# Designing a minibinder for ribosomal protein eL31

A surface that mixes exposed backbone, hydrophobic side chains and positive charge asks a binder to solve several chemical problems at once. The site studied here, on large ribosomal subunit protein eL31 from Pyrobaculum calidifontis, had all three features. Every effect described below rests on a computational assessment of a predicted interface, so neither structures nor outcomes were measured.

Target sequence: MSEEKKVVLTREYVINLRRTREVSRTKRAKYAVGLIRRFVARHLKVEPKAVKLGQALNEALWARSIEKPPRRVHVVVEKLDDGTVRVELKQ

Starting minibinder, 90 residues: QLGPKDLPADLLGQIMEMDEEFAKKYNEVTPTGTKTDDGITVTFYIPDPDFKGLTYTLFYDKKEETLTATIAFLDPEFDDIEEILIAKKQ

In silico complex, binder last:
């Protein structure tokens, strides 16, 4: 029987990506993912590997669009009662 | 000089419920503030050993009747991240 996990903490963050606008898409995405994991792990006091980025957020960070990359990413971070942390794109 | 007494008490209370460290420390620092036709801004520097300090910028929007706290993390590793807390009239 699977158990429903409860959200024990919710936070909203804005990630500024202006520093990465002139670098390749791959380097930009790696920077953003790394920054998110390090920050969330320190702020919520969890192991970095417990931080799971949602599909929409991953797609936004790794986008292959020819449009200019976004200057900012808005995320909602939810800590669950099992110690895992979900990071989702706020639309 | 503008400070927490110039912000709507119910909205400031909501921010304090959302952020216990701010609630404990905001009266221990001297804020700076500005008043414009659009609202009131009050900024607090809060010591924090995990992030080398925090800056809370609270903006009361008179038209929307909201109080928005924007939190900057002074550790250079995290200067690209801001936390957003929003209080609204009920």
């Amino acid at each position: 029987m699977s158990e429903e996990k409860k959200v024990v903490l919710t936070r909203e963050y804005v990630i500024n990506l202006r520093r990465t606008r002139e670098v390749s898409r791959t380097k930009r995405a790696k920077y953003a993912v790394g920054l998110i994991r390090r920050f969330v792990a320190r702020h919520l006091k969890v192991e970095p590997k417990a931080v799971k980025l949602g599909q929409a957020l991953n797609e936004a960070l790794w986008a292959r669009s020819i449009e200019k990359p976004p200057r900012r990413v808005h995320v909602v971070v939810e800590k669950l009662d099992d110690g895992t942390v979900r990071v989702e794109l706020k639309q | 000089q503008l400070g927490p007494k110039d912000l709507p008490a119910d909205l400031l209370g909501q921010i304090m419920e959302m952020d216990e460290e701010f609630a404990k420390k905001y009266n221990e620092v001297t804020p700076t503030g500005t008043k414009t036709d659009d609202g009131i801004t009050v900024t607090f520097y809060i010591p924090d050993p995990d992030f080398k300090g925090l800056t809370y910028t609270l903006f009361y929007d008179k038209k929307e009747e909201t109080l928005t706290a924007t939190i900057a993390f002074l550790d250079p590793e995290f200067d690209d991240i801001e936390e957003i807390l929003i209080a609204k009239k009920q």

In the starting model, binder residues D80, E82 and I84 paired their backbones with target N16, V14 and E12. The binder's F51, F73, F78 and I81 gathered around target F39, while its acidic residues formed salt bridges with target R11, R19, R38 and R42. Each swap was made in the binder and judged against the template, meaning the best design up to that point.

## V to L at position 42 and D to A at position 79

Swapping V to L at position 42 and D to A at position 79 was predicted to be harmless, and the template was kept. Strand position 42 had no lasting contact with the target in either form. Loop residue D79 had formed a salt bridge with target R19, which alanine only grazed. That bridge seemed dispensable, perhaps because binder D80 also engaged R19.

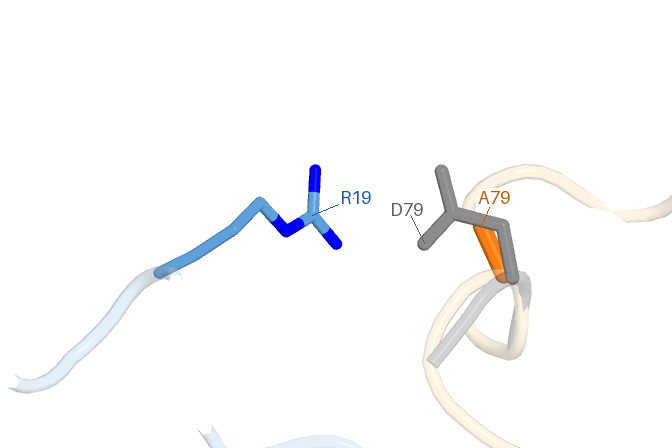
D to A at position 79, with the old side chain in gray, the new one in orange and target R19 in blue. Throughout, dashed lines are the polar contacts of just the one model drawn; the text goes by what most predictions agree on, which may be fewer bonds.

## E to D at position 65 and E to T at position 82

The calculation favored E to D at position 65 combined with E to T at position 82, and this design became the template. Residue 65 made no persistent target contact, and T82 kept the backbone hydrogen bond to target V14. Threonine generally suits strands, but the contacts did not explain the gain, and neither swap could be credited alone.

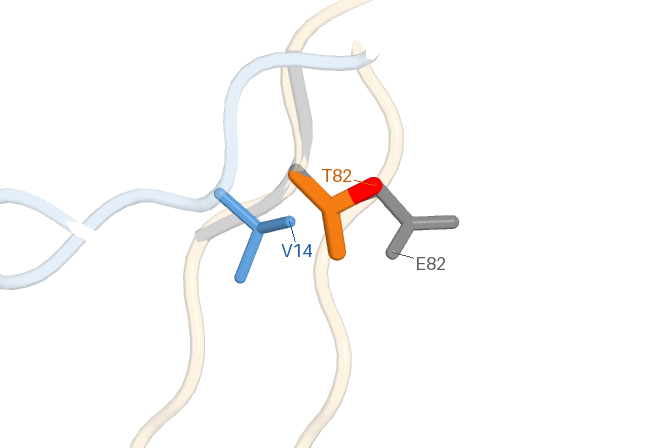
E to T at position 82, beside target V14.

## E to D at position 77 and F to Y at position 78

Together, E to D at position 77 and F to Y at position 78 were predicted to diminish binding greatly. In the template, E77 bridged target R38 and R42, while F78 lay against the helical residues L35, R38, F39 and R42. The altered binder could not be placed reliably. A shorter acid may have fallen short of the arginines, or the added hydroxyl may have been costly to bury.

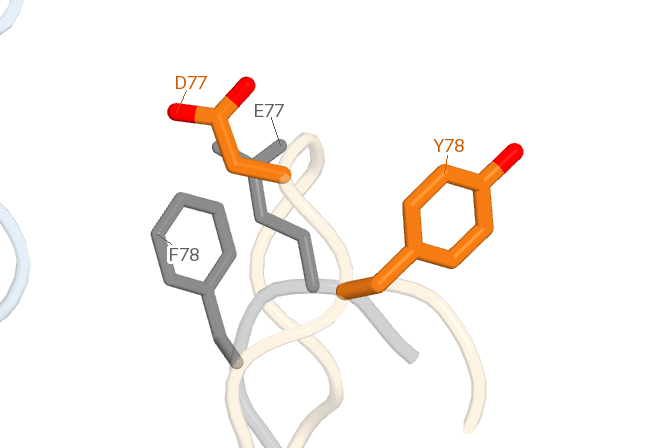
F to Y at position 78 and E to D at position 77, with the old binder superimposed on the new pose.

## D to V at position 80

A lone swap of D to V at position 80 gave a far poorer predicted binder. This loop aspartate had paired with the backbone of target N16, formed a salt bridge with R19 and hydrogen-bonded to Y31. With valine, the binding arrangement became uncertain. A branched hydrocarbon cannot replace the polar interactions of a carboxylate, which probably accounted for the loss.

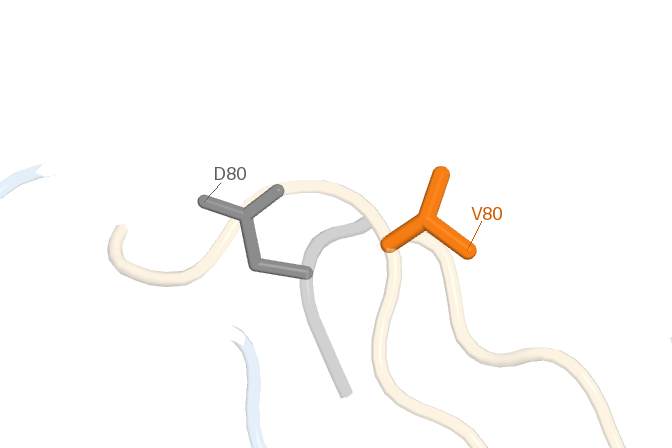
D to V at position 80, with the old binder overlaid on the new pose.

## I to A at position 40 and T to E at position 82

Combining I to A at position 40 with T to E at position 82 was computed to be highly unfavorable. No dependable pose emerged. In the template, T82 bonded to target V14 through its backbone, and strand residue I40 had no stable target contact. Because the starting design had accommodated E82, suspicion fell on A40, which may have weakened the binder's own packing.

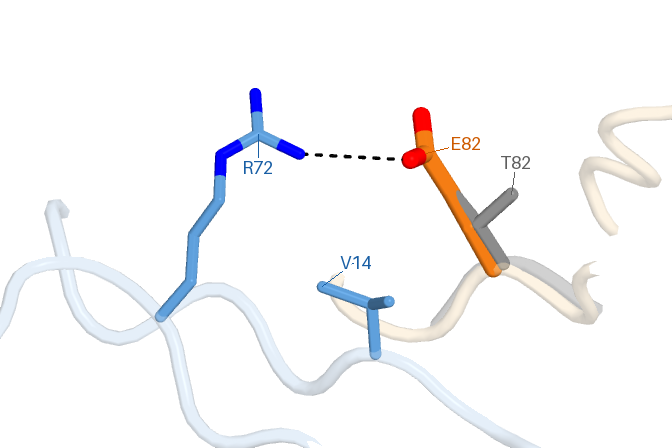
T to E at position 82, with target V14 and R72.

## D to E at position 80

Swapping D to E at position 80 left predicted binding about the same, and the template stood. In place of the aspartate's contacts, glutamate made a hydrogen bond to target N16 and a salt bridge with R18. Other contacts shifted too: binder D75 gained a hydrogen bond to target H43, and binder F51 left target F39. Set beside the valine result, this suggested that an acidic group mattered more than its exact reach.

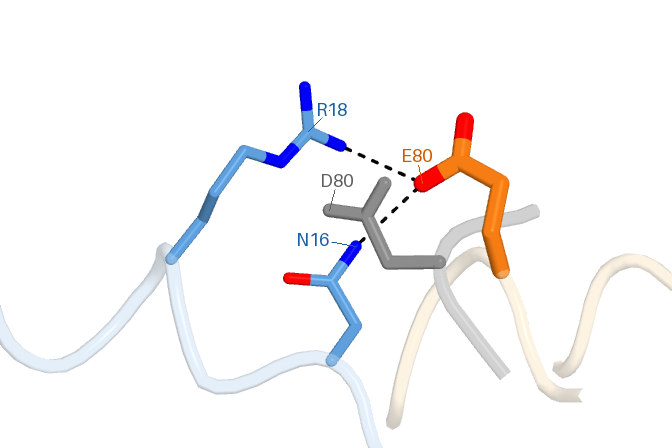
D to E at position 80 near target N16 and R18, with the old binder superimposed on the new pose.

## M to L at position 18 and E to L at position 83

The design with M to L at position 18 and E to L at position 83 was disfavored by the calculation. Helix residue 18 went from brushing target R11 to making a backbone hydrogen bond with it. L83 still rested on target R11 and Y13 but could not keep the salt bridge to R11. Contacts with target K45, L35 and Y31 were lost elsewhere. Removing an acid beside an arginine was a plausible cause, although the swaps were not separated.

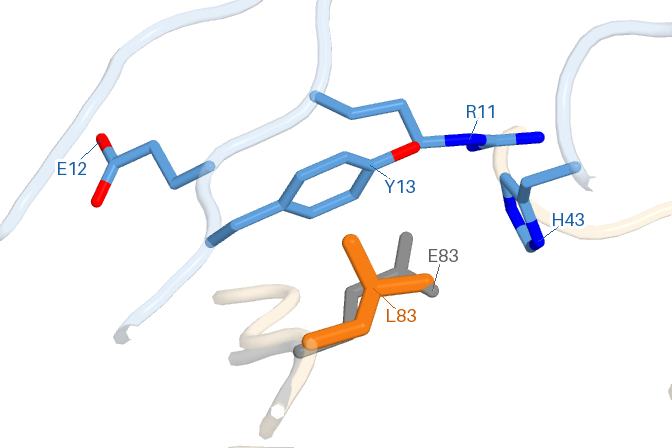
E to L at position 83, among target R11, E12, Y13 and H43.

## D to N at position 48 and L to A at position 54

Swapping D to N at position 48 and L to A at position 54 was predicted to boost binding greatly, and both entered the template. Neither loop residue 48 nor strand residue 54 engaged the target consistently, before or after, so the contacts offered no explanation. An effect on the binder's fold around the F51 loop was possible.

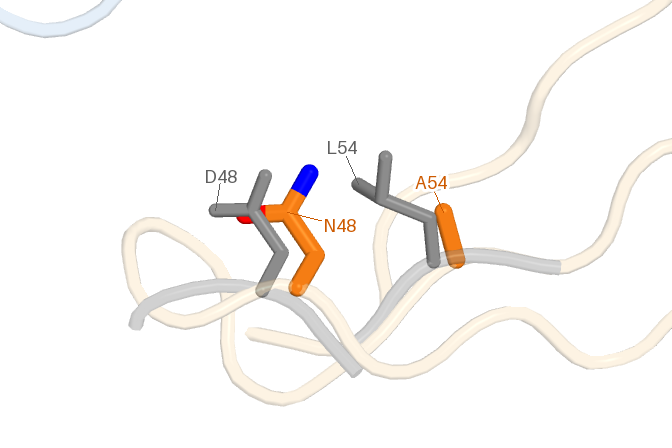
D to N at position 48 and L to A at position 54 in the binder.

## T to E at position 82

On its own, T to E at position 82 was computed to be neutral, so threonine stayed. The backbone bond to target V14 persisted, while binder D80 gained packing against target Y31 and binder I81 lost it against target L35. This tolerance strengthened the case against A40 in the earlier design, although the template had since changed.

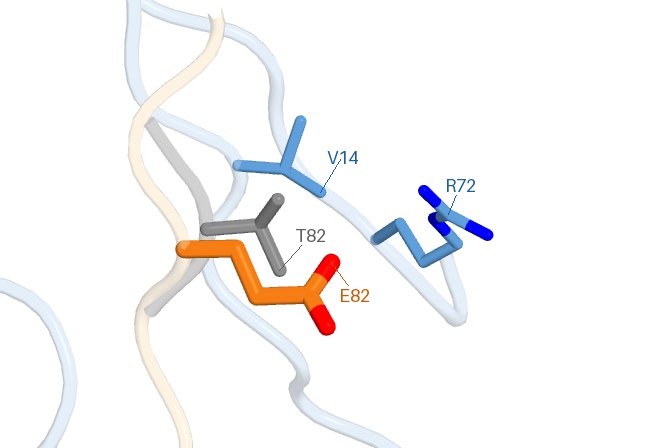
T to E at position 82, shown with target V14 and R72.

## F to Y at position 51 and I to Y at position 84

The pairing of F to Y at position 51 with I to Y at position 84 was predicted to be harmful. Y51 gained a hydrogen bond to target H43 but lost the phenylalanine's packing against R42. Y84 kept its backbone bond to target E12 and its contact with V14, and also leaned on E12. Salt bridges from binder D50 to target K45 and from binder D75 to target R42 disappeared. The new contacts apparently did not repay these losses, though either tyrosine could have been responsible.

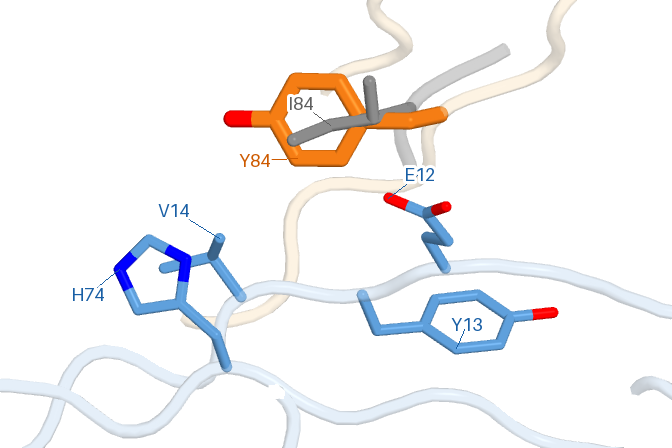
I to Y at position 84, with target E12, Y13, V14 and H74.

## I to T at position 86

Swapping I to T at position 86 produced a better predicted binder, which became the template. Neither side chain held a regular contact with the target, leaving the gain unexplained at the interface. Threonine may have suited this strand by keeping a branched shape while adding polarity.

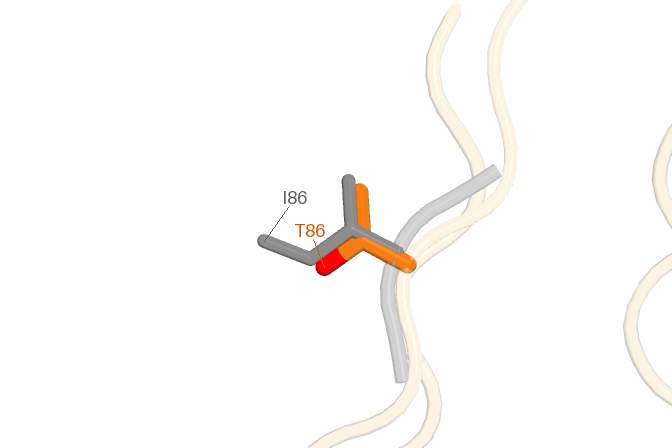
I to T at position 86 in the binder.

## V to L at position 42 and D to A at position 79, revisited

On the newer template, V to L at position 42 and D to A at position 79 again made little computed difference and were not retained. Residue 42 still had no settled target partner. Alanine gave up the salt bridge to target R19, and binder D80 stopped packing against that arginine, so both contacts appeared expendable.

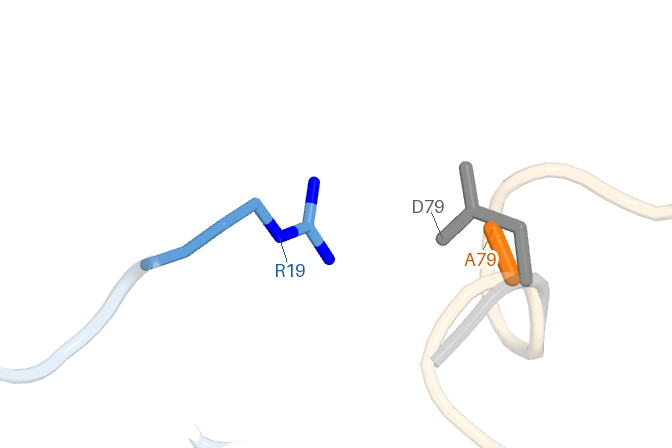
D to A at position 79, near target R19.

## D to K at position 50 and T to F at position 82

The calculation was indifferent to D to K at position 50 together with T to F at position 82, and the template was unchanged. D50 had made a backbone hydrogen bond to target R42 and a salt bridge with K45, whereas lysine only skimmed those residues and H43. F82 preserved the backbone bond to target V14, and binder D80 gained a hydrogen bond to target N16. Position 82 again seemed to act mainly through its backbone.

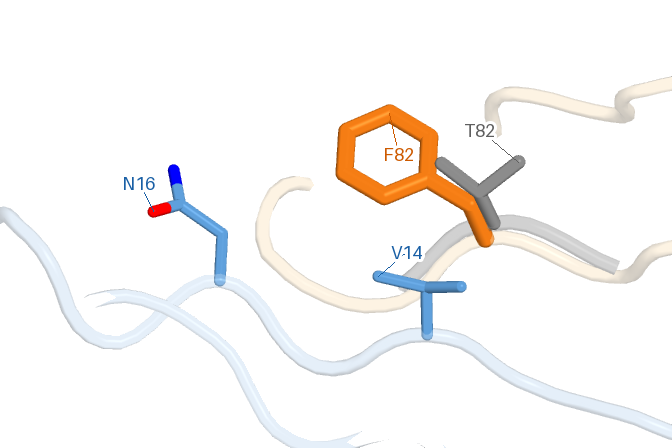
T to F at position 82, beside target V14 and N16.

## M to E at position 18 and T to E at position 82

Swapping M to E at position 18 and T to E at position 82 was computed to be slightly unfavorable. E18 kept the backbone hydrogen bond to target R11 and added a salt bridge, while E82 stayed paired with target V14. Packing increased at target H43 and V14, but binder E77 lost its bridge to target R42 and binder L85 left target R11. Since E82 alone had been neutral on an earlier template, E18 was the likelier cause.

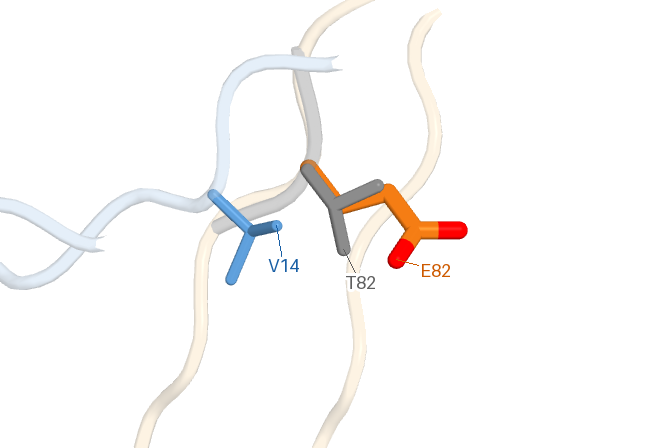
T to E at position 82, next to target V14.

## The resulting design and what the target wants

The best design overall carried E to D at position 65, E to T at position 82, D to N at position 48, L to A at position 54 and I to T at position 86. It was a far better predicted binder than the starting design, with a confidently modelled interface.

Final sequence: QLGPKDLPADLLGQIMEMDEEFAKKYNEVTPTGTKTDDGITVTFYIPNPDFKGATYTLFYDKKEDTLTATIAFLDPEFDDITEILTAKKQ

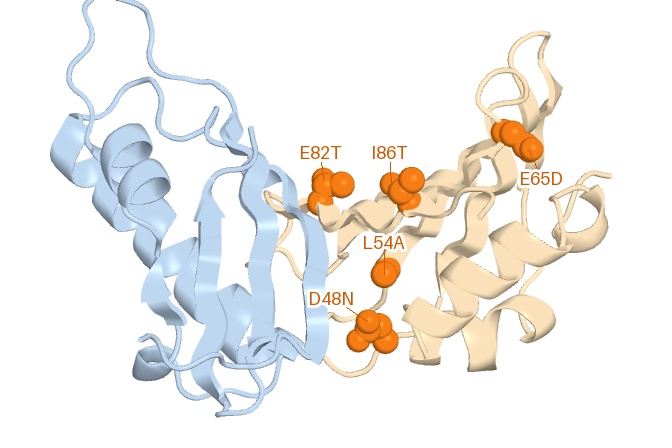
The final complex, with the target in pale blue, the binder in pale orange and side chains that differ from the start as orange spheres.

The predictions favored a binder whose backbone at positions 80, 82 and 84 paired with target N16, V14 and E12, and whose nonpolar F51, F73, F78 and I81 covered the patch around target F39. They also favored acids facing the target's arginines: aspartate or glutamate at position 80 and, on less direct evidence, D75, E77 and E83. Binder positions 50, 79 and 82 tolerated quite different side chains.

The clearest single swap to avoid was valine at position 80. Paired swaps also cautioned against tyrosine at 51, 78 or 84, a shorter acid at 77, leucine at 83, alanine at 40 and replacement of M18. The predicted gains came from designs that left the interface side chains in place and altered positions with only backbone contact, or no lasting contact, with the target.